# Side-chain requirements for a minibinder against isopentenyl-diphosphate delta-isomerase

A surface made of a helix end and neighbouring loops poses an awkward chemical problem. Its polar side chains and exposed backbone groups are already satisfied by water, so a binder must compensate for the solvent it displaces while also fitting the nonpolar patches between them. The site examined here, on bacterial isopentenyl-diphosphate delta-isomerase, was of this kind.

Target sequence: MAENILTVDEQDRETGYMEKIEVHKKGILHRAFSVMIFNDNGEVLIQKRAKRKYHSPGLWTNSCCSHQREGETLTEAVARRIQEELGITCDCKEEFRFKYRVEFDNGLIEHEIDHVFIGHYNGNVFPNEDEVEEIRWVPLDKLHKEMREHPEDFTYWFKILMKQPEMELIVQHISEGKACK

Starting design, a helical minibinder of 94 residues: GYERFLRAFQAEFARQLRAGAGGATSLRERLAELKQTIRDFEELIAAMQRVIMAAQREGASAAMIKRLETLYVRVLKQLRRYRKEQGEVEERLQ

Predicted structure:
Amino acid sequence: MAENILTVDEQDRETGYMEKIEVHKKGILHRAFSVMIFNDNGEVLIQKRAKRKYHSPGLWTNSCCSHQREGETLTEAVARRIQEELGITCDCKEEFRFKYRVEFDNGLIEHEIDHVFIGHYNGNVFPNEDEVEEIRWVPLDKLHKEMREHPEDFTYWFKILMKQPEMELIVQHISEGKACK
Amino acid sequence: GYERFLRAFQAEFARQLRAGAGGATSLRERLAELKQTIRDFEELIAAMQRVIMAAQREGASAAMIKRLETLYVRVLKQLRRYRKEQGEVEERLQ
């Protein structure tokens, strides 16, 4: 079934809805979200996208990322997708947003205002095998090393997200908090 | 203790399974049933997660946490089956 996602203007104001695949074929600016979930050990939860996924199958990415659908708030979309993909409930707070545009070799275009949410969770995770091949709790230093040494194993948007100044500050804060213990 | 929560969640899961087995006679009627069933399962999942997280914070035994999580996984798997069915019904109604 076609999924309608929220389209926006440059100021993140809602402009309408469009079918998800059409949005990516035409490069229409739309709202997306990314979730970064951390535990008490300063590790981030990352997921390997299932091989059957339409976009970037089999690549490692942040904890959860998706789109806001017609008829839901952004917070509702975040909660829904975390539960659908990871089988958990996690309170997450929006910390920043950024815009990016990239054209992939297969002709798809990501043109998004990406709303970044930070969550904290220490329980077990129950990934949905239809959407998630594997999960890992990864120390931030190891994640940076893996992305540097094997960038081809990670989604383009996860690499962009990790380079955002706001994300770098959050990562630094988490790393410093862990060290003080 | 947490044994009372486990028994209550087991009973609620059984009730929700019976409700989700409804008597729909059309795809549109089944879709409406599935949407309601999914909402009810999501509420149960949220309640169970809160209890599991509280048990972890309060240092409940590993055995009790595992029992709660085993039931949680069963409920979650059924919710995932309903969500998959919802998608199939929506596709057939296109």
């Amino acid at each position: 079934m076609a999924e309608n996602i929220l389209t926006v203007d440059e100021q993140d104001r809602e402009t309408g809805y469009m079918e998800k695949i059409e949005v990516h074929k035409k490069g229409i600016l739309h709202r997306a979200f990314s979730v970064m979930i951390f535990n008490d050990n300063g590790e981030v939860l990352i997921q390997k996208r299932a091989k059957r996924k339409y976009h970037s199958p089999g690549l490692w990415t942040n904890s959860c990322c998706s789109h806001q659908r017609e008829g839901e708030t952004l917070t509702e979309a975040v909660a829904r997708r975390i539960q659908e993909e990871l089988g958990i409930t996690c309170d997450c707070k929006e910390e920043f947003r950024f815009k990016y545009r990239v054209e992939f070799d297969n002709g798809l275009i990501e043109h998004e205002i990406d709303h970044v949410f930070i969550g904290h969770y220490n329980g077990n995770v129950f990934p949905n095998e239809d959407e998630v091949e594997e999960i890992r709790w990864v120390p931030l230093d190891k994640l940076h090393k893996e992305m540097r040494e094997h960038p081809e194993d990670f989604t383009y948007w996860f690499k962009i997200l990790m380079k955002q100044p706001e994300m770098e500050l959050i990562v630094q804060h988490i790393s410093e908090g862990k060290a003080c213990k | 203790g947490y044994e009372r929560f486990l028994r209550a969640f087991q009973a609620e899961f059984a009730r929700q399974l019976r409700a989700g087995a409804g008597g729909a006679t059309s795809l549109r009627e089944r879709l409406a049933e599935l949407k309601q069933t999914i909402r009810d399962f999501e509420e149960l999942i949220a309640a169970m997660q809160r209890v599991i997280m509280a048990a972890q914070r309060e240092g409940a035994s590993a055995a009790m946490i595992k029992r709660l999580e085993t039931l949680y996984v069963r409920v979650l798997k059924q919710l995932r089956r309903y969500r998959k069915e919802q998608g199939e019904v929506e596709e057939r109604l296109q």

All structures and outcomes described here were predicted computationally, and none came from experiment. Each mutant was compared with the baseline, meaning the best design up to that point. Mutations were made only in the binder.

1. Arg80 to Val altered a helix 3 residue that hydrogen-bonded to the backbone of target Phe126 and Pro127 and lay against target Asn128. For this mutation, predicted binding to the target was far lower. The mutant could not be placed reliably on the site, plausibly because a short, uncharged side chain could neither reach the loop nor donate hydrogen bonds to it.

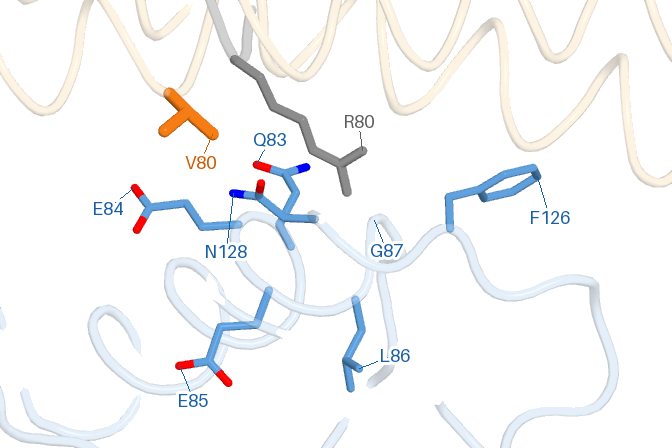
Arg80 to Val, with the old side chain in gray, the new one in orange and target residues, including Glu84, Phe126 and Asn128, in blue. The close-ups each come from a single predicted structure, whose polar contacts are dashed; the text goes by what most predictions agree on, which may be fewer bonds.

2. Leu76 to Gly removed a helix 3 side chain that rested on target Gly87 and Phe126. According to the structural model, the mutation greatly decreased binding. No dependable bound arrangement emerged. Glycine probably left a gap in the nonpolar packing, and its flexibility may also have weakened the helix.

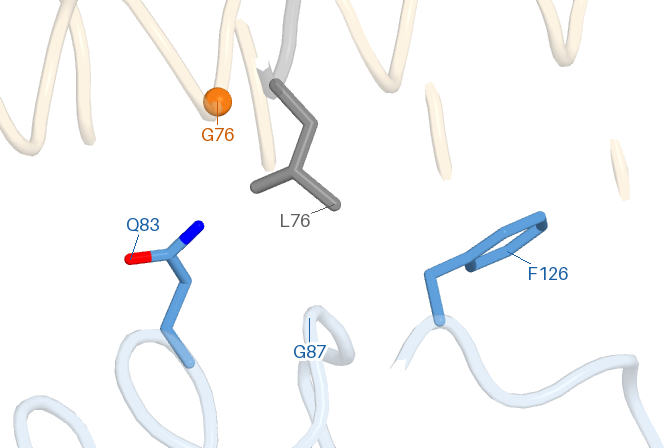
Leu76 to Gly, beside target Gln83, Gly87 and Phe126.

3. Gln56 to His changed a helix 2 residue that only grazed target Gly123. Per the model, the mutation probably left recognition of the target intact, and it was not retained. Histidine brushed target Asn124 instead, while binder Gln49 gained packing against target Ile88 and a hydrogen bond to target Thr89. One polar residue apparently served as well as the other at this margin.

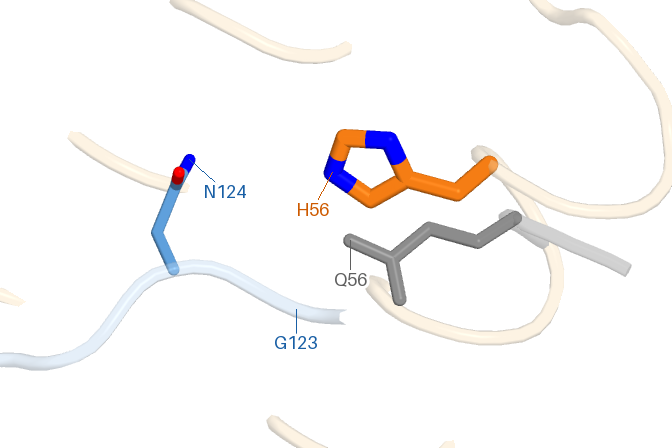
Gln56 to His, with target Gly123 and Asn124.

4. Leu76 to His put a polar ring where leucine had covered target Gly87 and Phe126. For this mutant, computed binding was much lower. The complex could not be modelled with confidence. The flat imidazole was probably a poor match for the space, and its nitrogens would have been costly to bury without partners.

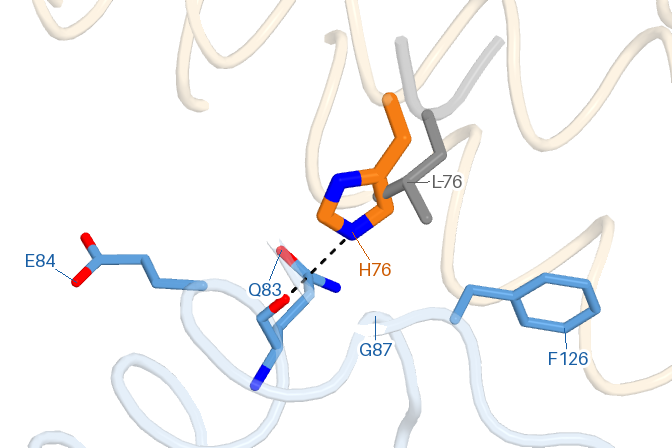
Leu76 to His, near target Gln83, Glu84, Gly87 and Phe126.

5. Lys84 to His replaced a helix 3 residue in marginal contact with target Asp130. According to the structural model, the mutation increased binding, and this mutant became the baseline. His84 made no persistent contact with the target, and binder Glu69 lost its packing against target Asn124. The contacts did not explain the gain.

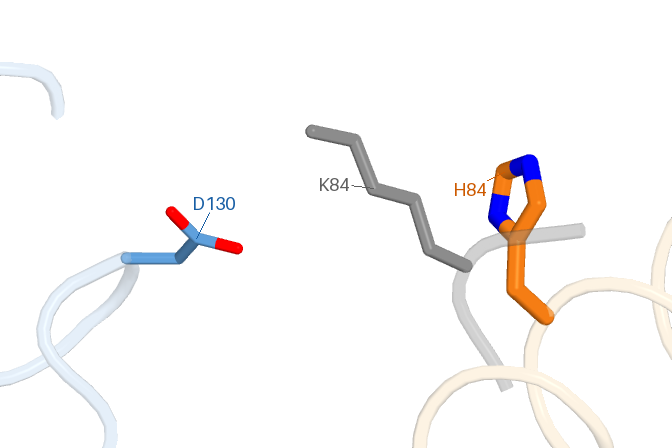
Lys84 to His, shown with target Asp130.

6. Tyr72 to Ala truncated a helix 3 residue that lay against target Phe126 and hydrogen-bonded to the backbone of target Gly87. Per the model, this probably impaired recognition severely. No credible binding geometry remained, which suggested that the ring, its hydroxyl or both had helped to locate the helix across the two loops.

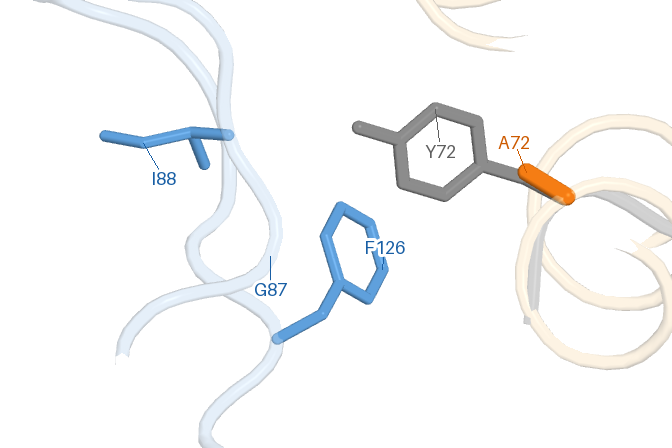
Tyr72 to Ala, superimposed on the baseline pose, with target Gly87, Ile88 and Phe126.

7. Leu76 to Val shortened the side chain that met target Gly87 and Phe126 while keeping it nonpolar. For this substitution, predicted binding was far lower. Valine only skimmed Gly87 and no longer reached Phe126. New contacts from binder Leu79 to target Gln83 and from binder Arg83 to target Arg80 did not compensate. Together with the glycine and histidine mutants, this implied a need for leucine's reach and shape, beyond hydrophobicity alone.

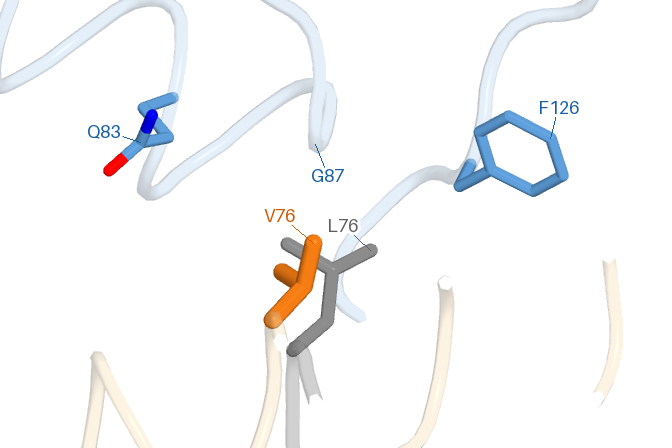
Leu76 to Val, facing target Gln83, Gly87 and Phe126.

8. Gln56 to Leu exchanged an amide for a hydrocarbon at a position that now lightly touched target Gly123 and Asn124. The structural model indicated decreased binding. Leucine kept only a faint contact with Gly123. Since histidine had been tolerated, this probably exposed position appeared to prefer a polar side chain.

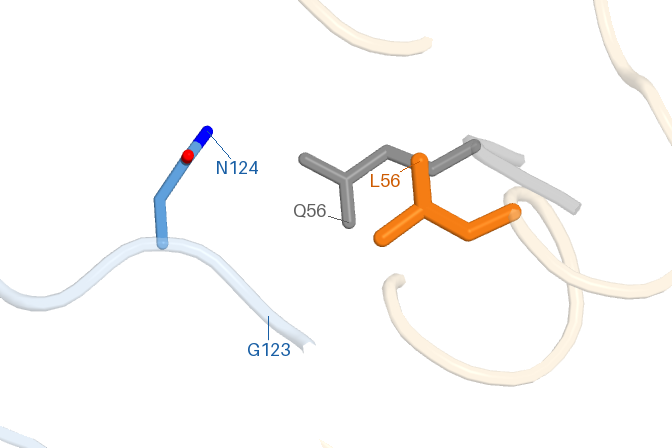
Gln56 to Leu, alongside target Gly123 and Asn124.

9. Arg83 to Phe replaced a helix 3 residue that hydrogen-bonded to target Gln83 and leaned on target Glu84. Per the model, the mutation probably enhanced recognition, and it joined His84 in the baseline. Phe83 packed against target Arg80, Gln83 and Glu84, and its backbone formed a hydrogen bond to target Arg69. The binder's own Arg80 gained contact with target Glu84, and binder Met53 shifted from target Tyr121 to Asn122. The ring may have covered the aliphatic stems of these helical side chains, while removing a positive charge near target Arg80.

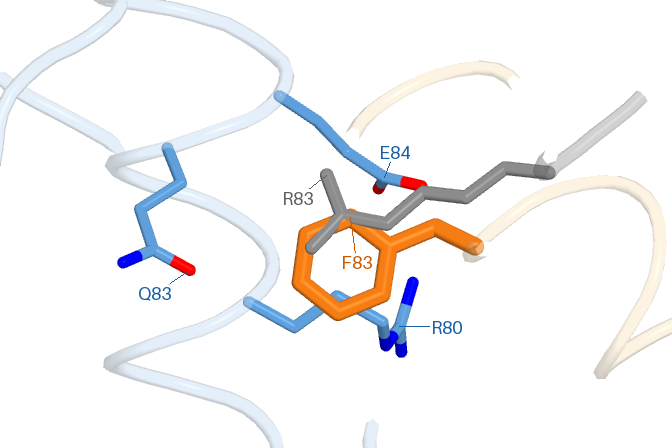
Binder Arg83 to Phe, with target Arg80, Gln83 and Glu84.

10. Glu42 to Gln neutralised a helix 2 residue that had come to rest against target Gln83. For this mutation, predicted binding was higher, and it was carried forward. Gln42 kept that packing and added a hydrogen bond to the same residue, although binder Phe83 lost contact with it. An amide can both donate and accept hydrogen bonds, which probably made it a more adaptable partner than the carboxylate, and a cheaper one to desolvate.

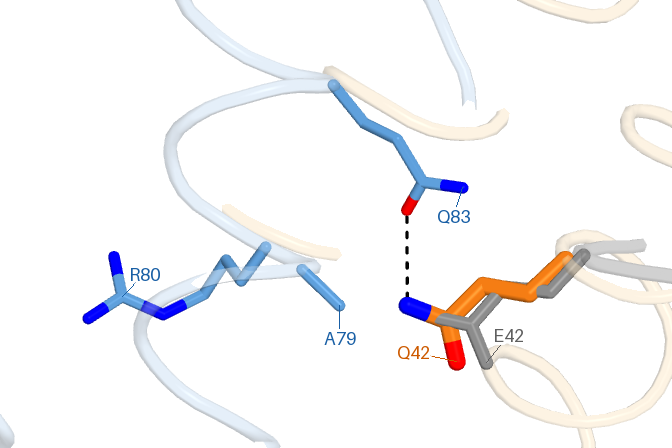
Glu42 to Gln, near target Ala79, Arg80 and Gln83.

11. Arg80 to Asn shortened a binder side chain that by now hydrogen-bonded to the backbone of target Gln83, Glu84 and Phe126 and packed against target Glu84 and Asn128. According to the structural model, the mutation decreased binding. Asparagine retained only the packing on Glu84. Although able to donate hydrogen bonds, it was uncharged and presumably too short to reach the backbone carbonyls.

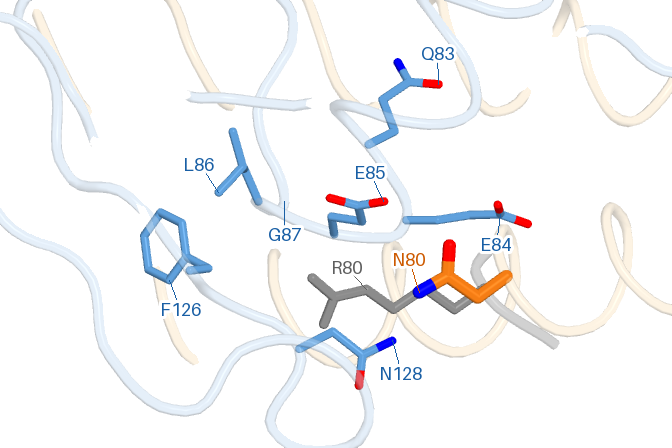
Binder Arg80 to Asn, among target residues including Gln83, Glu84, Phe126 and Asn128.

12. Ala46 to Leu enlarged a helix 2 residue that sat against target Thr89. Per the model, recognition was probably unchanged, and alanine was kept. Leucine touched the same threonine and found no further partner, so the extra bulk seemed to be accommodated without being used.

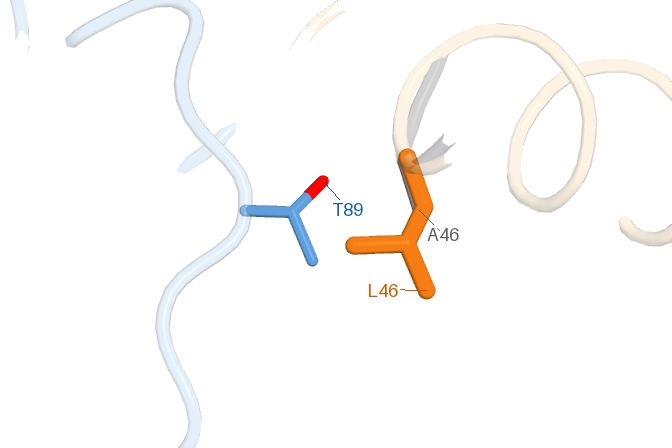
Ala46 to Leu, next to target Thr89.

13. Arg80 to Lys substituted an amine for the binder guanidinium that engaged the backbone of target Gln83, Glu84 and Phe126. For this mutant, computed binding held steady, and the baseline kept arginine. Lysine preserved only the packing and backbone hydrogen bond at target Glu84, and binder Ala46 lost contact with target Thr89. Set against valine and asparagine, this suggested that a long, positively charged donor mattered more than arginine's full network, perhaps because the carbonyl-rich end of a helix attracts cations.

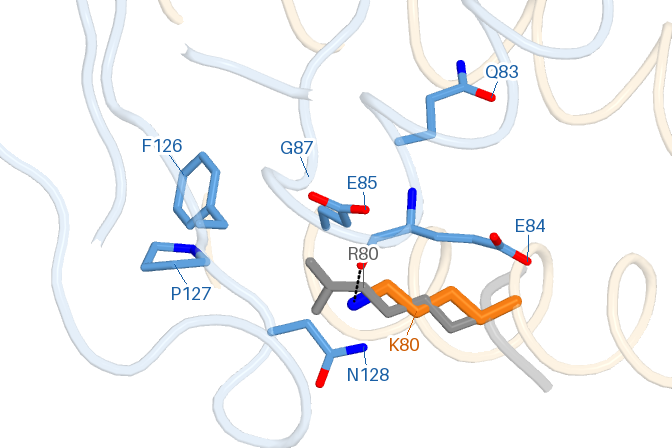
Binder Arg80 to Lys, with target residues including Gln83, Glu84, Phe126 and Pro127.

14. Tyr72 to His placed a smaller ring at the position bridging target Phe126 and the backbone of target Gly87. According to the structural model, binding decreased. Histidine still met Phe126 but made no hydrogen bond to Gly87. The penalty was milder than that of alanine on an earlier baseline, consistent with contributions from both the ring and the hydroxyl of tyrosine.

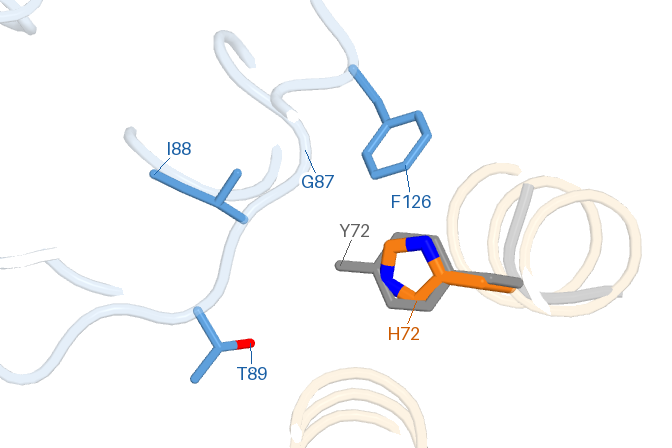
Tyr72 to His, beside target Gly87, Ile88, Thr89 and Phe126.

15. Gln49 to Tyr altered a helix 2 residue that hydrogen-bonded to the backbone of target Thr89 and contacted both that residue and target Tyr121. Per the model, the mutation probably impaired recognition to a large degree. Tyrosine kept the Tyr121 contact and bonded to the backbone of target Asn122, but left Thr89. Binder Ala46 also lost target Thr89, and target Phe126 lost contact with binder Glu69 while gaining it with binder Leu76. The bulky ring may have displaced the binder enough to outweigh its new hydrogen bond.

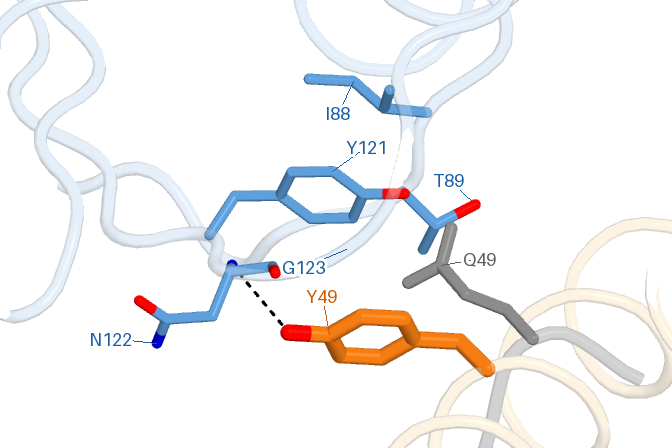
Gln49 to Tyr, with target residues including Thr89, Tyr121 and Asn122.

16. Ile45 to Leu moved the branch point of a helix 2 side chain that scarcely reached target Gln83 and Thr89. For this mutation, predicted binding was essentially steady, and it was not adopted. Leucine made fuller contact with Gln83, but nonpolar packing against this polar residue apparently added little.

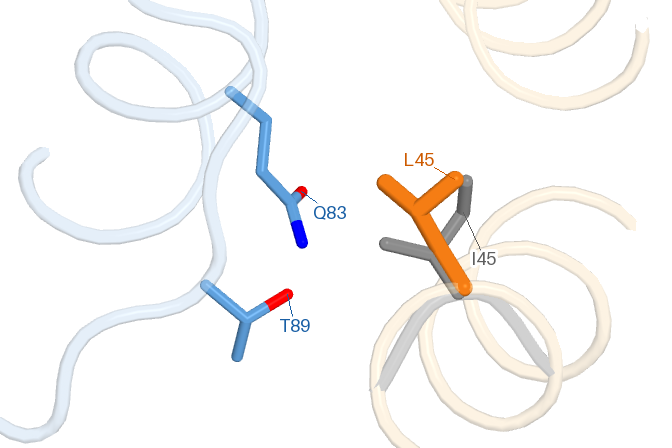
Ile45 to Leu, near target Gln83 and Thr89.

The best design combined Lys84 to His, Arg83 to Phe and Glu42 to Gln. Its predicted binding was far better than that of the starting design, and its interface was modelled with confidence.

Final sequence: GYERFLRAFQAEFARQLRAGAGGATSLRERLAELKQTIRDFQELIAAMQRVIMAAQREGASAAMIKRLETLYVRVLKQLRRYFHEQGEVEERLQ

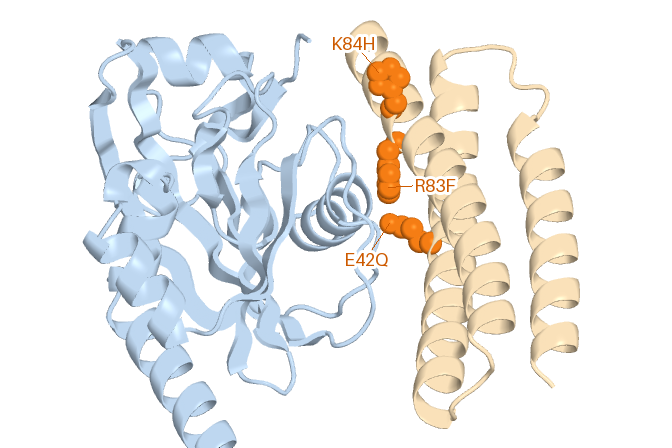
The final complex, with the target in pale blue, the binder in pale orange and the side chains that differ from the start as orange spheres.

Overall, the predictions favored an interface carried by three positions on binder helix 3. Position 72 called for tyrosine, with its ring on target Phe126 and a hydrogen bond to the backbone of target Gly87. Position 76 called for leucine over that same glycine, and position 80 for a long cation, arginine or lysine, able to reach the target backbone. On helix 2, glutamine was strongly preferred to tyrosine at position 49, where it engaged target Thr89.

Around this core, the predictions favored neutral binder residues against the target helix, namely an aromatic ring at position 83 and an amide at position 42. Histidine was preferred to lysine at binder position 84 for reasons that remained unclear, while positions 45 and 46 accepted leucine without benefit. The changes to avoid in the binder were smaller side chains at 72, smaller or polar ones at 76, short neutral ones at 80, a bulky ring at 49 and a hydrocarbon at the peripheral position 56.